Designing a minibinder against a ferredoxin

The target is a ferredoxin from the Terrabacteria group.

Target sequence: MEEMESLIPEGNPMQSCIDICVKCSQICQECLNLCLQESDVKERMNCIKSLQDCSEICSTSACFMSRSSGNIRELCNVCAIICQNCAAECRAFKDDHCPKCADMCHKCADECEKMINM

Starting binder: GPAFDDDAPESQLLLSAIERIVPRSYGFRRRLARRLREEGEEGLDARMRRNFSSRRLLRFLRRLAREVKREMS

A model of the two together, with the target as the first chain:
């Protein structure tokens, strides 16, 4: 079976943003779980809340973009804001996972901003 | 491009998803609080009108901003 990227023959025009949102949603959940295991978890609760928010908005955004929603700009605006905050929260920690998650959230916010200007 | 059509079925699904997620989002509420401190209610409203064109969403965000302001006091 050939690998399939999209059911749309010429591809989904929002595919780049969909892909980054799906990945960011996963990475935020992985980072959240790792944060829960840290000895300083009580200092991480704001970051943990932000990771859940970011994961949820990214997966939701990927769903609407996958349906080729004509009104994605409003959702992408919200998604960019939430991802920017999540990146900032993660940058407060110096472990192996939070800085990498911050980079992913930043990339996702950038892709969402591109959708706003399409 | 065309104005946001609040009544289209896909628009209603999208707005409902935003209205479900945004009020409980720590990051979004924190952004509103920061804007309220820095720009006041009128400044935040002007910013929301620049970023969002849906009348339903703007009414929702104004209500949320008032809720956040009460929490700041």
């Amino acid at each position: 079976m050939e690998e399939m990227e999209s059911l749309i023959p010429e591809g989904n025009p929002m595919q780049s943003c969909i892909d980054i949102c799906v990945k960011c949603s996963q990475i935020c959940q992985e980072c959240l779980n790792l944060c829960l295991q840290e000895s300083d978890v009580k200092e991480r609760m704001n970051c943990i809340k932000s990771l859940q928010d970011c994961s949820e908005i990214c997966s939701t955004s990927a769903c609407f973009m996958s349906r080729s929603s004509g009104n994605i700009r409003e959702l992408c605006n919200v998604c960019a804001i939430i991802c920017q905050n999540c990146a900032a929260e993660c940058r407060a920690f110096k472990d192996d996972h939070c800085p990498k998650c911050a980079d992913m959230c930043h990339k996702c916010a950038d892709e969402c901003e591109k959708m706003i200007n399409m | 491009g065309p104005a946001f059509d609040d009544d289209a079925p896909e628009s209603q699904l999208l707005l409902s998803a935003i209205e479900r997620i945004v009020p409980r989002s720590y990051g979004f509420r924190r952004r509103l609080a920061r804007r309220l401190r820095e720009e006041g209610e009128e400044g935040l409203d002007a910013r929301m009108r620049r970023n969002f064109s849906s009348r339903r969403l703007l009414r929702f965000l104004r209500r949320l901003a008032r809720e956040v302001k009460r929490e700041m006091s």

Every structure and every effect on binding described here is a computed prediction, not a measurement.

1. Problem: Should A17G/Y26L/N51K go into the next design? Solution: No; it is predicted to weaken binding. Binder Gly17 loses alanine's contact with target Phe64. Leu26 still rests on target Asn46 but lacks tyrosine's hydrogen bond to it, while Lys51 adds a backbone hydrogen bond to target Arg73. Binder Ile21 and Phe28 also lose some packing. With the replacements made together, none can be singled out.

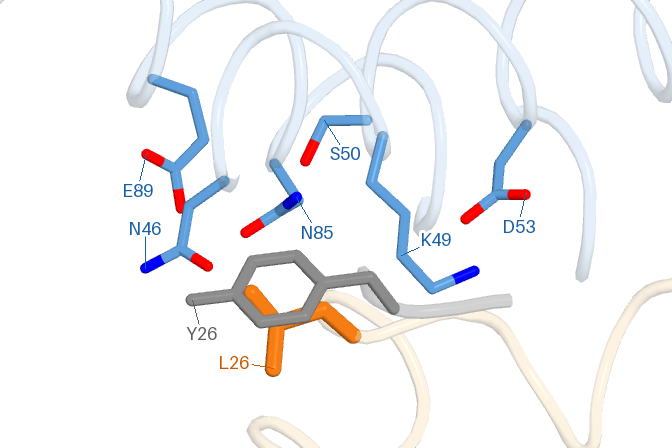
Y26L near target Asn46, Lys49 and Asp53, with the old side chain gray, the new one orange and target residues blue. Dashes in these pictures mark polar contacts in a single prediction; the text counts only contacts that most of the models share.

2. Problem: Is the predicted effect of S25Y on affinity positive, negative or null? Solution: Strongly negative. Ser25, in a binder loop, hydrogen-bonds to target Asp53. Tyrosine reaches further, to target Glu56, Ile57 and Ile82, but binder Ile21 loses target Ile57, and binder Val22 and Phe28 lose target Val78. The ring probably wedges into a tight space at its neighbors' expense.

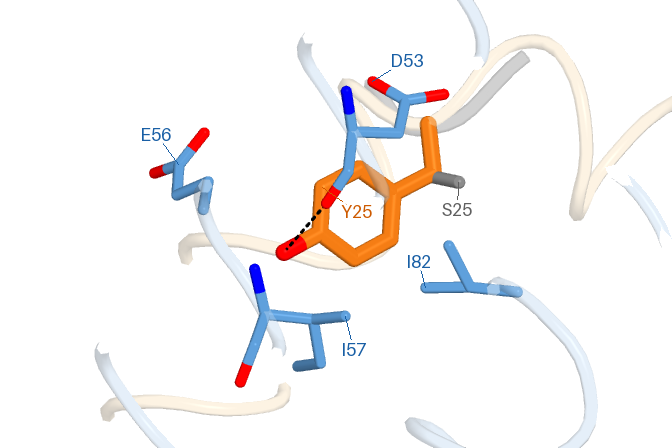
S25Y with target Asp53, Glu56, Ile57 and Ile82.

3. Problem: Is the I18V variant a stronger or weaker binder than the template, our best design so far? Solution: Weaker, by prediction. Ile18, in the binder's first helix, lies against target Glu74, Leu75 and Val78. Valine only grazes Leu75 and Val78, so the shorter side chain seems to leave this largely hydrophobic patch underfilled.

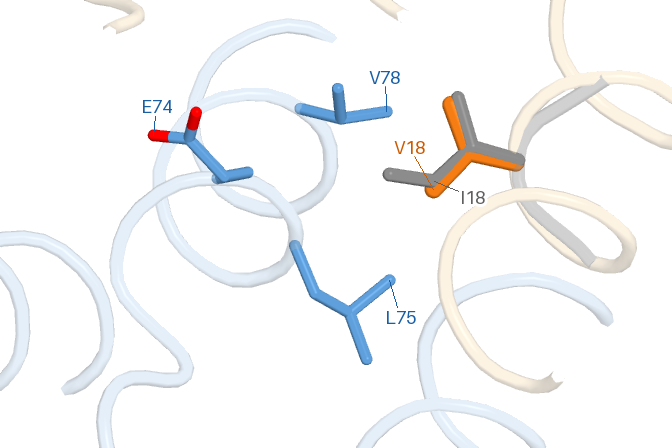
I18V with target Glu74, Leu75 and Val78.

4. Problem: Does D5N/Y26I improve affinity for the target? Solution: Yes, predicted affinity improves, and this becomes the template. Binder position 5, in a loop, hardly reaches target Asn71 in either form. Ile26, in the second helix, gives up hydrogen bonds to target Asn46 and Asp53 but packs against Asn46 and Lys49. Covering lysine's hydrocarbon stem may help, as may shedding aspartate's charge near an acidic target; this step cannot separate the two.

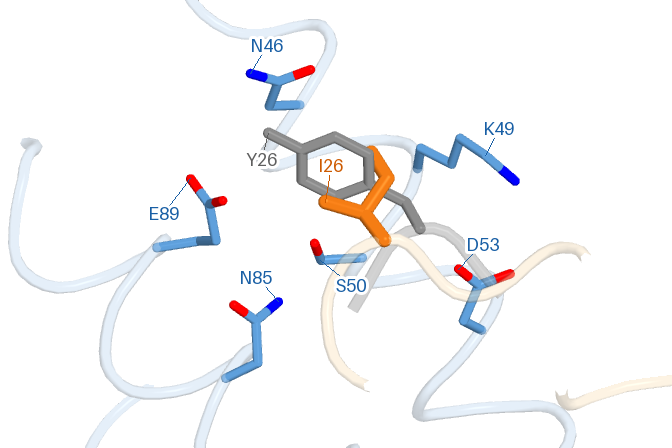
Y26I with target Asn46, Lys49, Ser50 and Asp53.

5. Problem: Does N51F damage or help binding? Solution: Predicted binding suffers. Asn51, in the binder's third helix, now only brushes target Glu74 and Asn77. Phenylalanine settles against Asn77, so the contacts do not explain the decline, though a greasy ring may be a poor match for this polar surface.

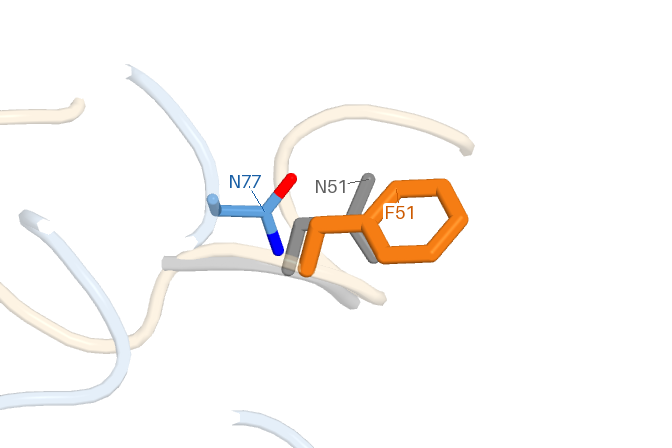
N51F beside target Asn77.

6. Problem: Should L13I/R20N/F52L be carried forward? Solution: No; it is predicted to undermine binding severely. Binder Ile13 keeps leucine's contact with target Phe64. Asn20 loses arginine's salt bridge to target Glu56, and Leu52 keeps target Glu74 and Asn77 but no longer covers Val78. Either loss could matter.

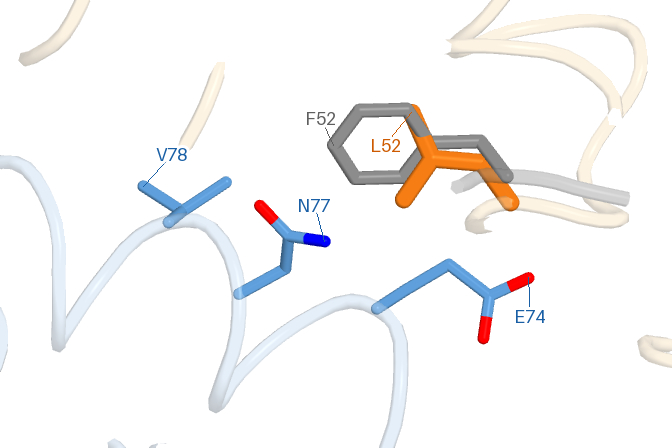
F52L with target Glu74, Asn77 and Val78.

7. Problem: Is the effect of F52L alone positive, negative or null? Solution: Strongly negative, in the prediction. Phe52, in a binder loop, spans target Glu74, Asn77 and Val78. Leucine scarcely meets Glu74, and binder Ser54 loses its backbone hydrogen bond to that residue. The broad ring appears to seat the whole loop, and its removal could account for the drop in step 6.

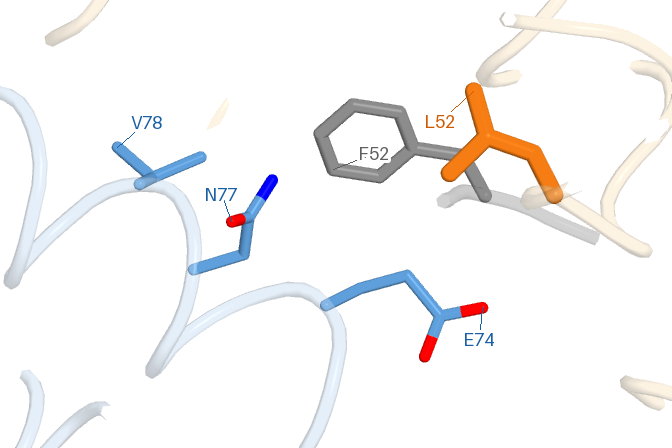
The single replacement F52L with target Glu74, Asn77 and Val78.

8. Problem: Is the R31F variant a stronger or weaker binder than the template? Solution: Stronger, as modelled, so it becomes the template. Arg31, in the binder's second helix, leans on target Ile81 and hydrogen-bonds to Gln84. Phenylalanine keeps only Ile81, while binder Phe28 regains contact with target Ile82. An aromatic face probably covers this hydrophobic spot better than a flexible, charged chain.

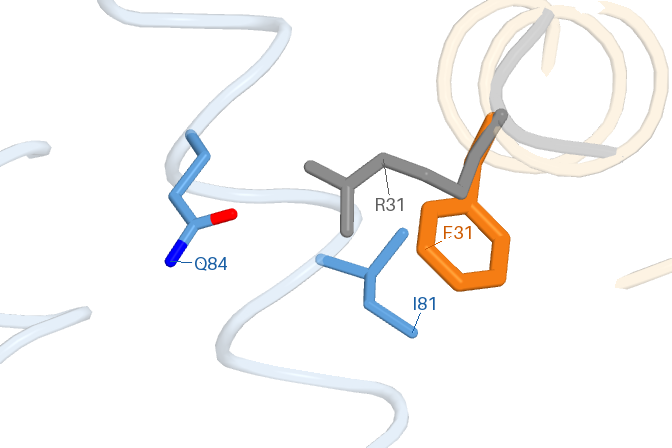
R31F with target Ile81 and Gln84.

9. Problem: Does R24M/S25R/N51Q improve affinity? Solution: No, predicted affinity drops sharply. Binder Met24 loses arginine's salt bridges to target Asp53 and Glu56. Arg25 takes them over, and Gln51 hydrogen-bonds to target Asn77, but binder Glu10 and Arg30 lose hydrogen bonds to target Ser69 and Asn85. Crowding at position 25 would fit step 2, although the other replacements may contribute.

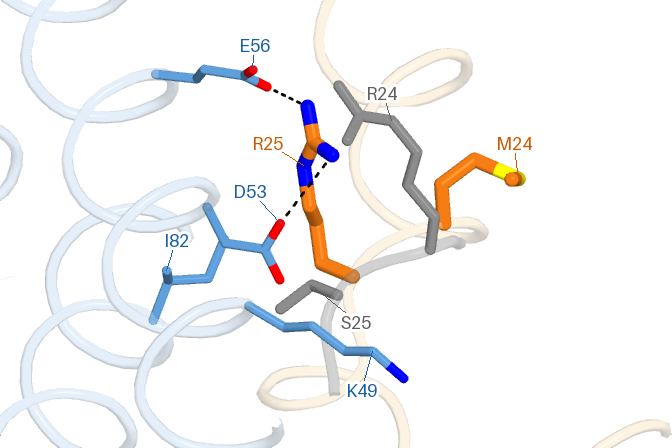
S25R and R24M with target Lys49, Asp53, Glu56 and Ile82.

10. Problem: Does V22A/S25A/I26L damage or help binding? Solution: Predicted binding improves, and the template takes all three replacements. Binder Ala22 largely withdraws from target Val78, while Ala25 touches target Asp53 as well as Ile82. Leu26 keeps target Asn46 and Lys49 and restores the backbone hydrogen bond to Asp53. Binder Leu14 also gains target Ile72. Smaller side chains may let this turn sit closer, but no single replacement can claim the gain.

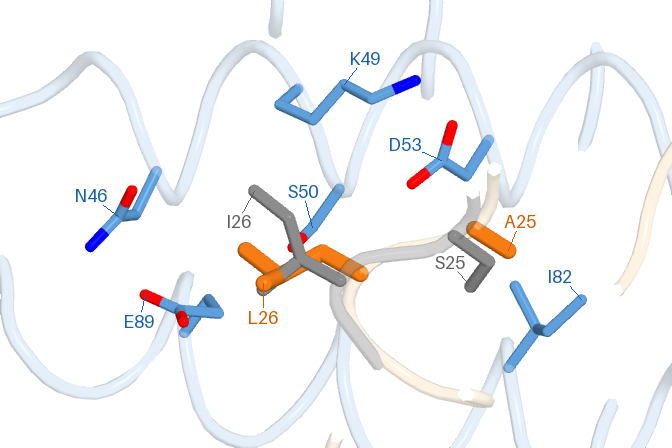
I26L and S25A with target Asn46, Lys49, Asp53 and Ile82.

11. Problem: Should F31Y go into the next design? Solution: It is optional; predicted binding is about the same, and the template keeps Phe31. Either ring rests on target Ile81, and the added hydroxyl finds no hydrogen-bond partner on the target. The ring itself seems to be what counts.

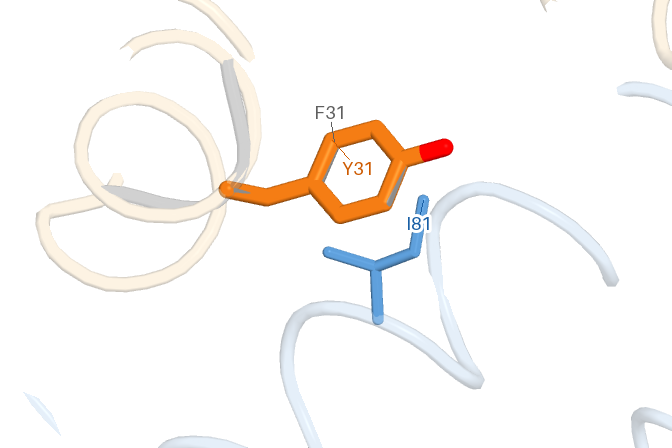
F31Y against target Ile81.

12. Problem: Is the effect of A17I/F28M positive, negative or null? Solution: The predicted effect is strongly negative. Binder Ile17 reaches target Thr60 as well as Phe64, while binder Ile21 loses Thr60. Met28 keeps target Ile81 but loses Val78. New backbone hydrogen bonds from binder Arg50 and Asn51 to target Arg73 do not compensate. Crowding at 17, the missing ring at 28, or both may be responsible.

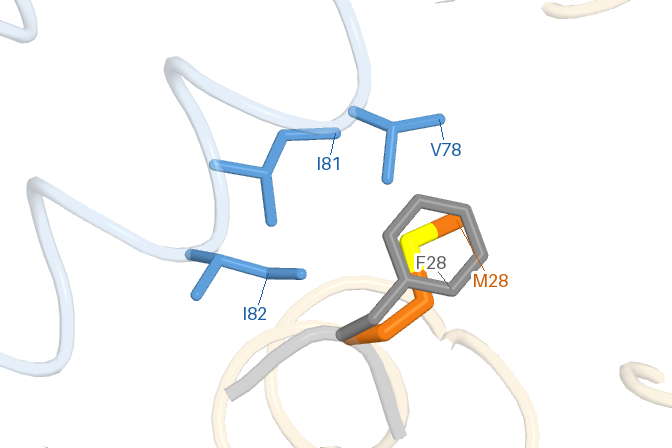
F28M with target Val78, Ile81 and Ile82.

13. Problem: Is the L14V/A25S/L26Y variant stronger or weaker than the template? Solution: It is predicted to bind more weakly. Binder Val14 keeps target Phe64, Asn71 and Leu75 but falls short of Ile72. Ser25 makes the same contacts as alanine, and Tyr26 trades packing on target Lys49 for a hydrogen bond to Asn46. Binder Arg24 and Arg30 also lose hydrogen bonds. Thinner packing is a plausible cause, though we cannot pin it on one position.

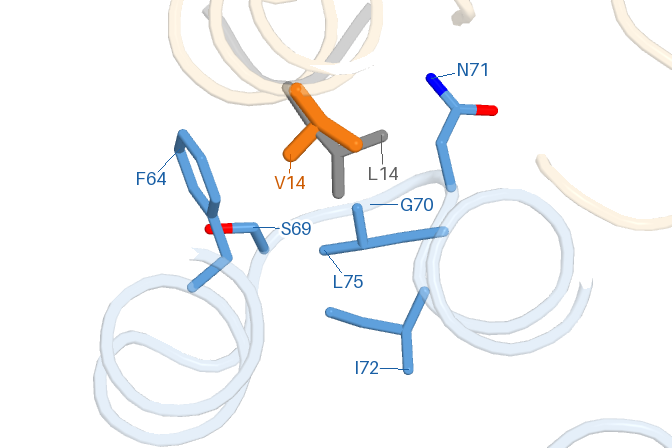
L14V with target Phe64, Asn71, Ile72 and Leu75.

14. Problem: Does E10Q/I21S/R30H improve affinity? Solution: No, predicted affinity falls steeply, and the variant cannot be placed on the target reliably. In the template, binder Glu10 and Arg30 form salt bridges with target Arg67 and Glu89, while Ile21 lies across target Glu56, Ile57 and Thr60. Removing those charges and a central hydrophobic side chain together presumably leaves too little to hold the binder in place.

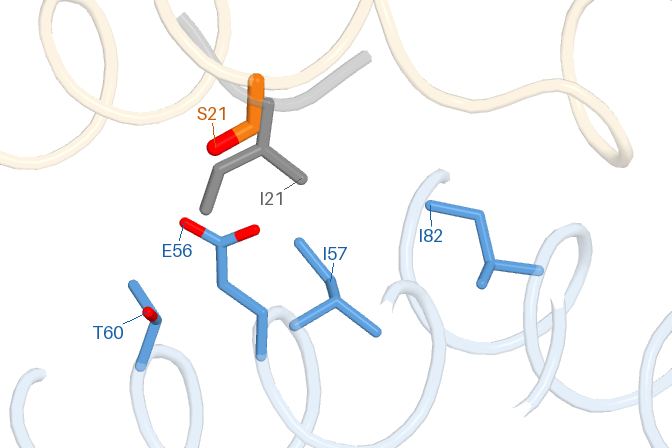
I21S laid onto the earlier design's pose, with target Glu56, Ile57, Thr60 and Ile82.

15. Problem: Does G27H/L57F damage or help binding? Solution: Predicted binding suffers badly. Gly27, in the binder's second helix, makes only glancing contacts, whereas histidine hydrogen-bonds to target Ser50 and Glu89. Phe57, in the fourth helix, reaches beyond target Glu74 to Val78. Meanwhile binder Phe52 loses Val78, and binder Ser53 and Arg30 lose hydrogen bonds. The added bulk seems to displace established contacts, though either replacement could be the main cause.

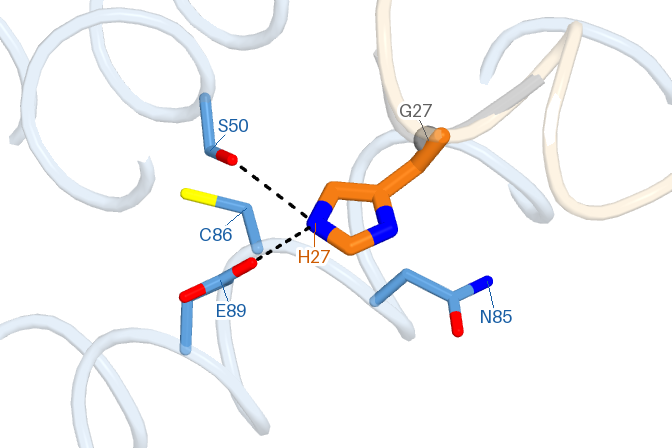
G27H with target Ser50, Asn85 and Glu89.

16. Problem: Should R30S be carried forward? Solution: It is optional; predicted binding seems unaffected, and the template keeps Arg30. Serine gives up the salt bridge to target Glu89 and the hydrogen bond to Asn85. These interactions apparently add little, which suggests that the collapse in step 14 owes more to E10Q or I21S.

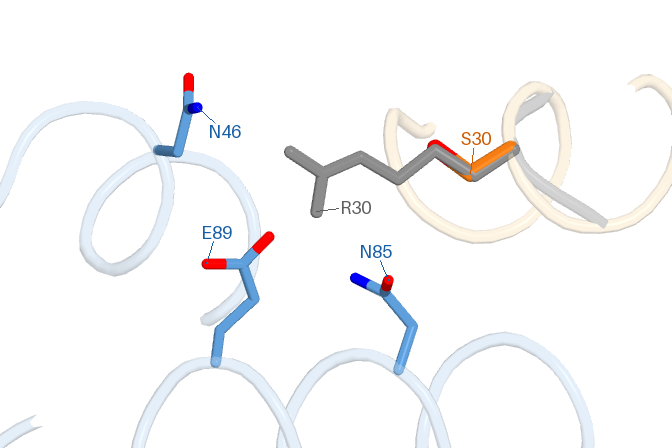
R30S with target Asn46, Asn85 and Glu89.

The best design overall comes from step 10. It carries D5N/V22A/S25A/Y26L/R31F relative to the start and is predicted to bind far better, with a confidently modelled interface.

Final binder: GPAFNDDAPESQLLLSAIERIAPRALGFRRFLARRLREEGEEGLDARMRRNFSSRRLLRFLRRLAREVKREMS

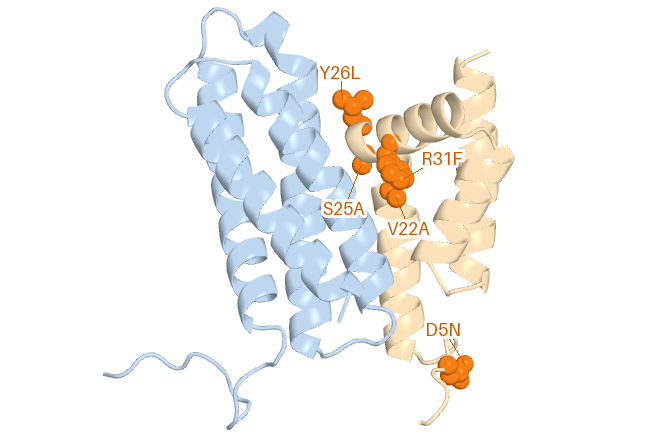
The final complex, with the target pale blue, the binder pale orange and side chains that differ from the start as orange spheres.

What does this target want? The predictions favor close hydrophobic packing along its helices. The clearest cases are binder Ile18 against target Glu74 and Leu75, Phe52 across target Glu74, Asn77 and Val78, and an aromatic ring at binder position 31 over target Ile81. Evidence from combined replacements also supports keeping binder Leu14 by target Phe64 and Ile72, Ile21 over target Ile57 and Thr60, Phe28 on target Val78 and Ile81, and an aliphatic residue at 26 against target Lys49.

Around this core, the favored design pairs binder Glu10 with target Arg67 and binder Arg24 with target Glu56, although neither is tested alone, and the salt bridge from binder Arg30 looks dispensable. Binder position 25 is best kept small, and the same may hold for Ala17 and Gly27. Larger residues at binder position 51 appear only in poorer variants. Above all, the predictions argue against trimming the hydrophobic anchors, and against adding bulk that wins new contacts by pushing its neighbors off the target.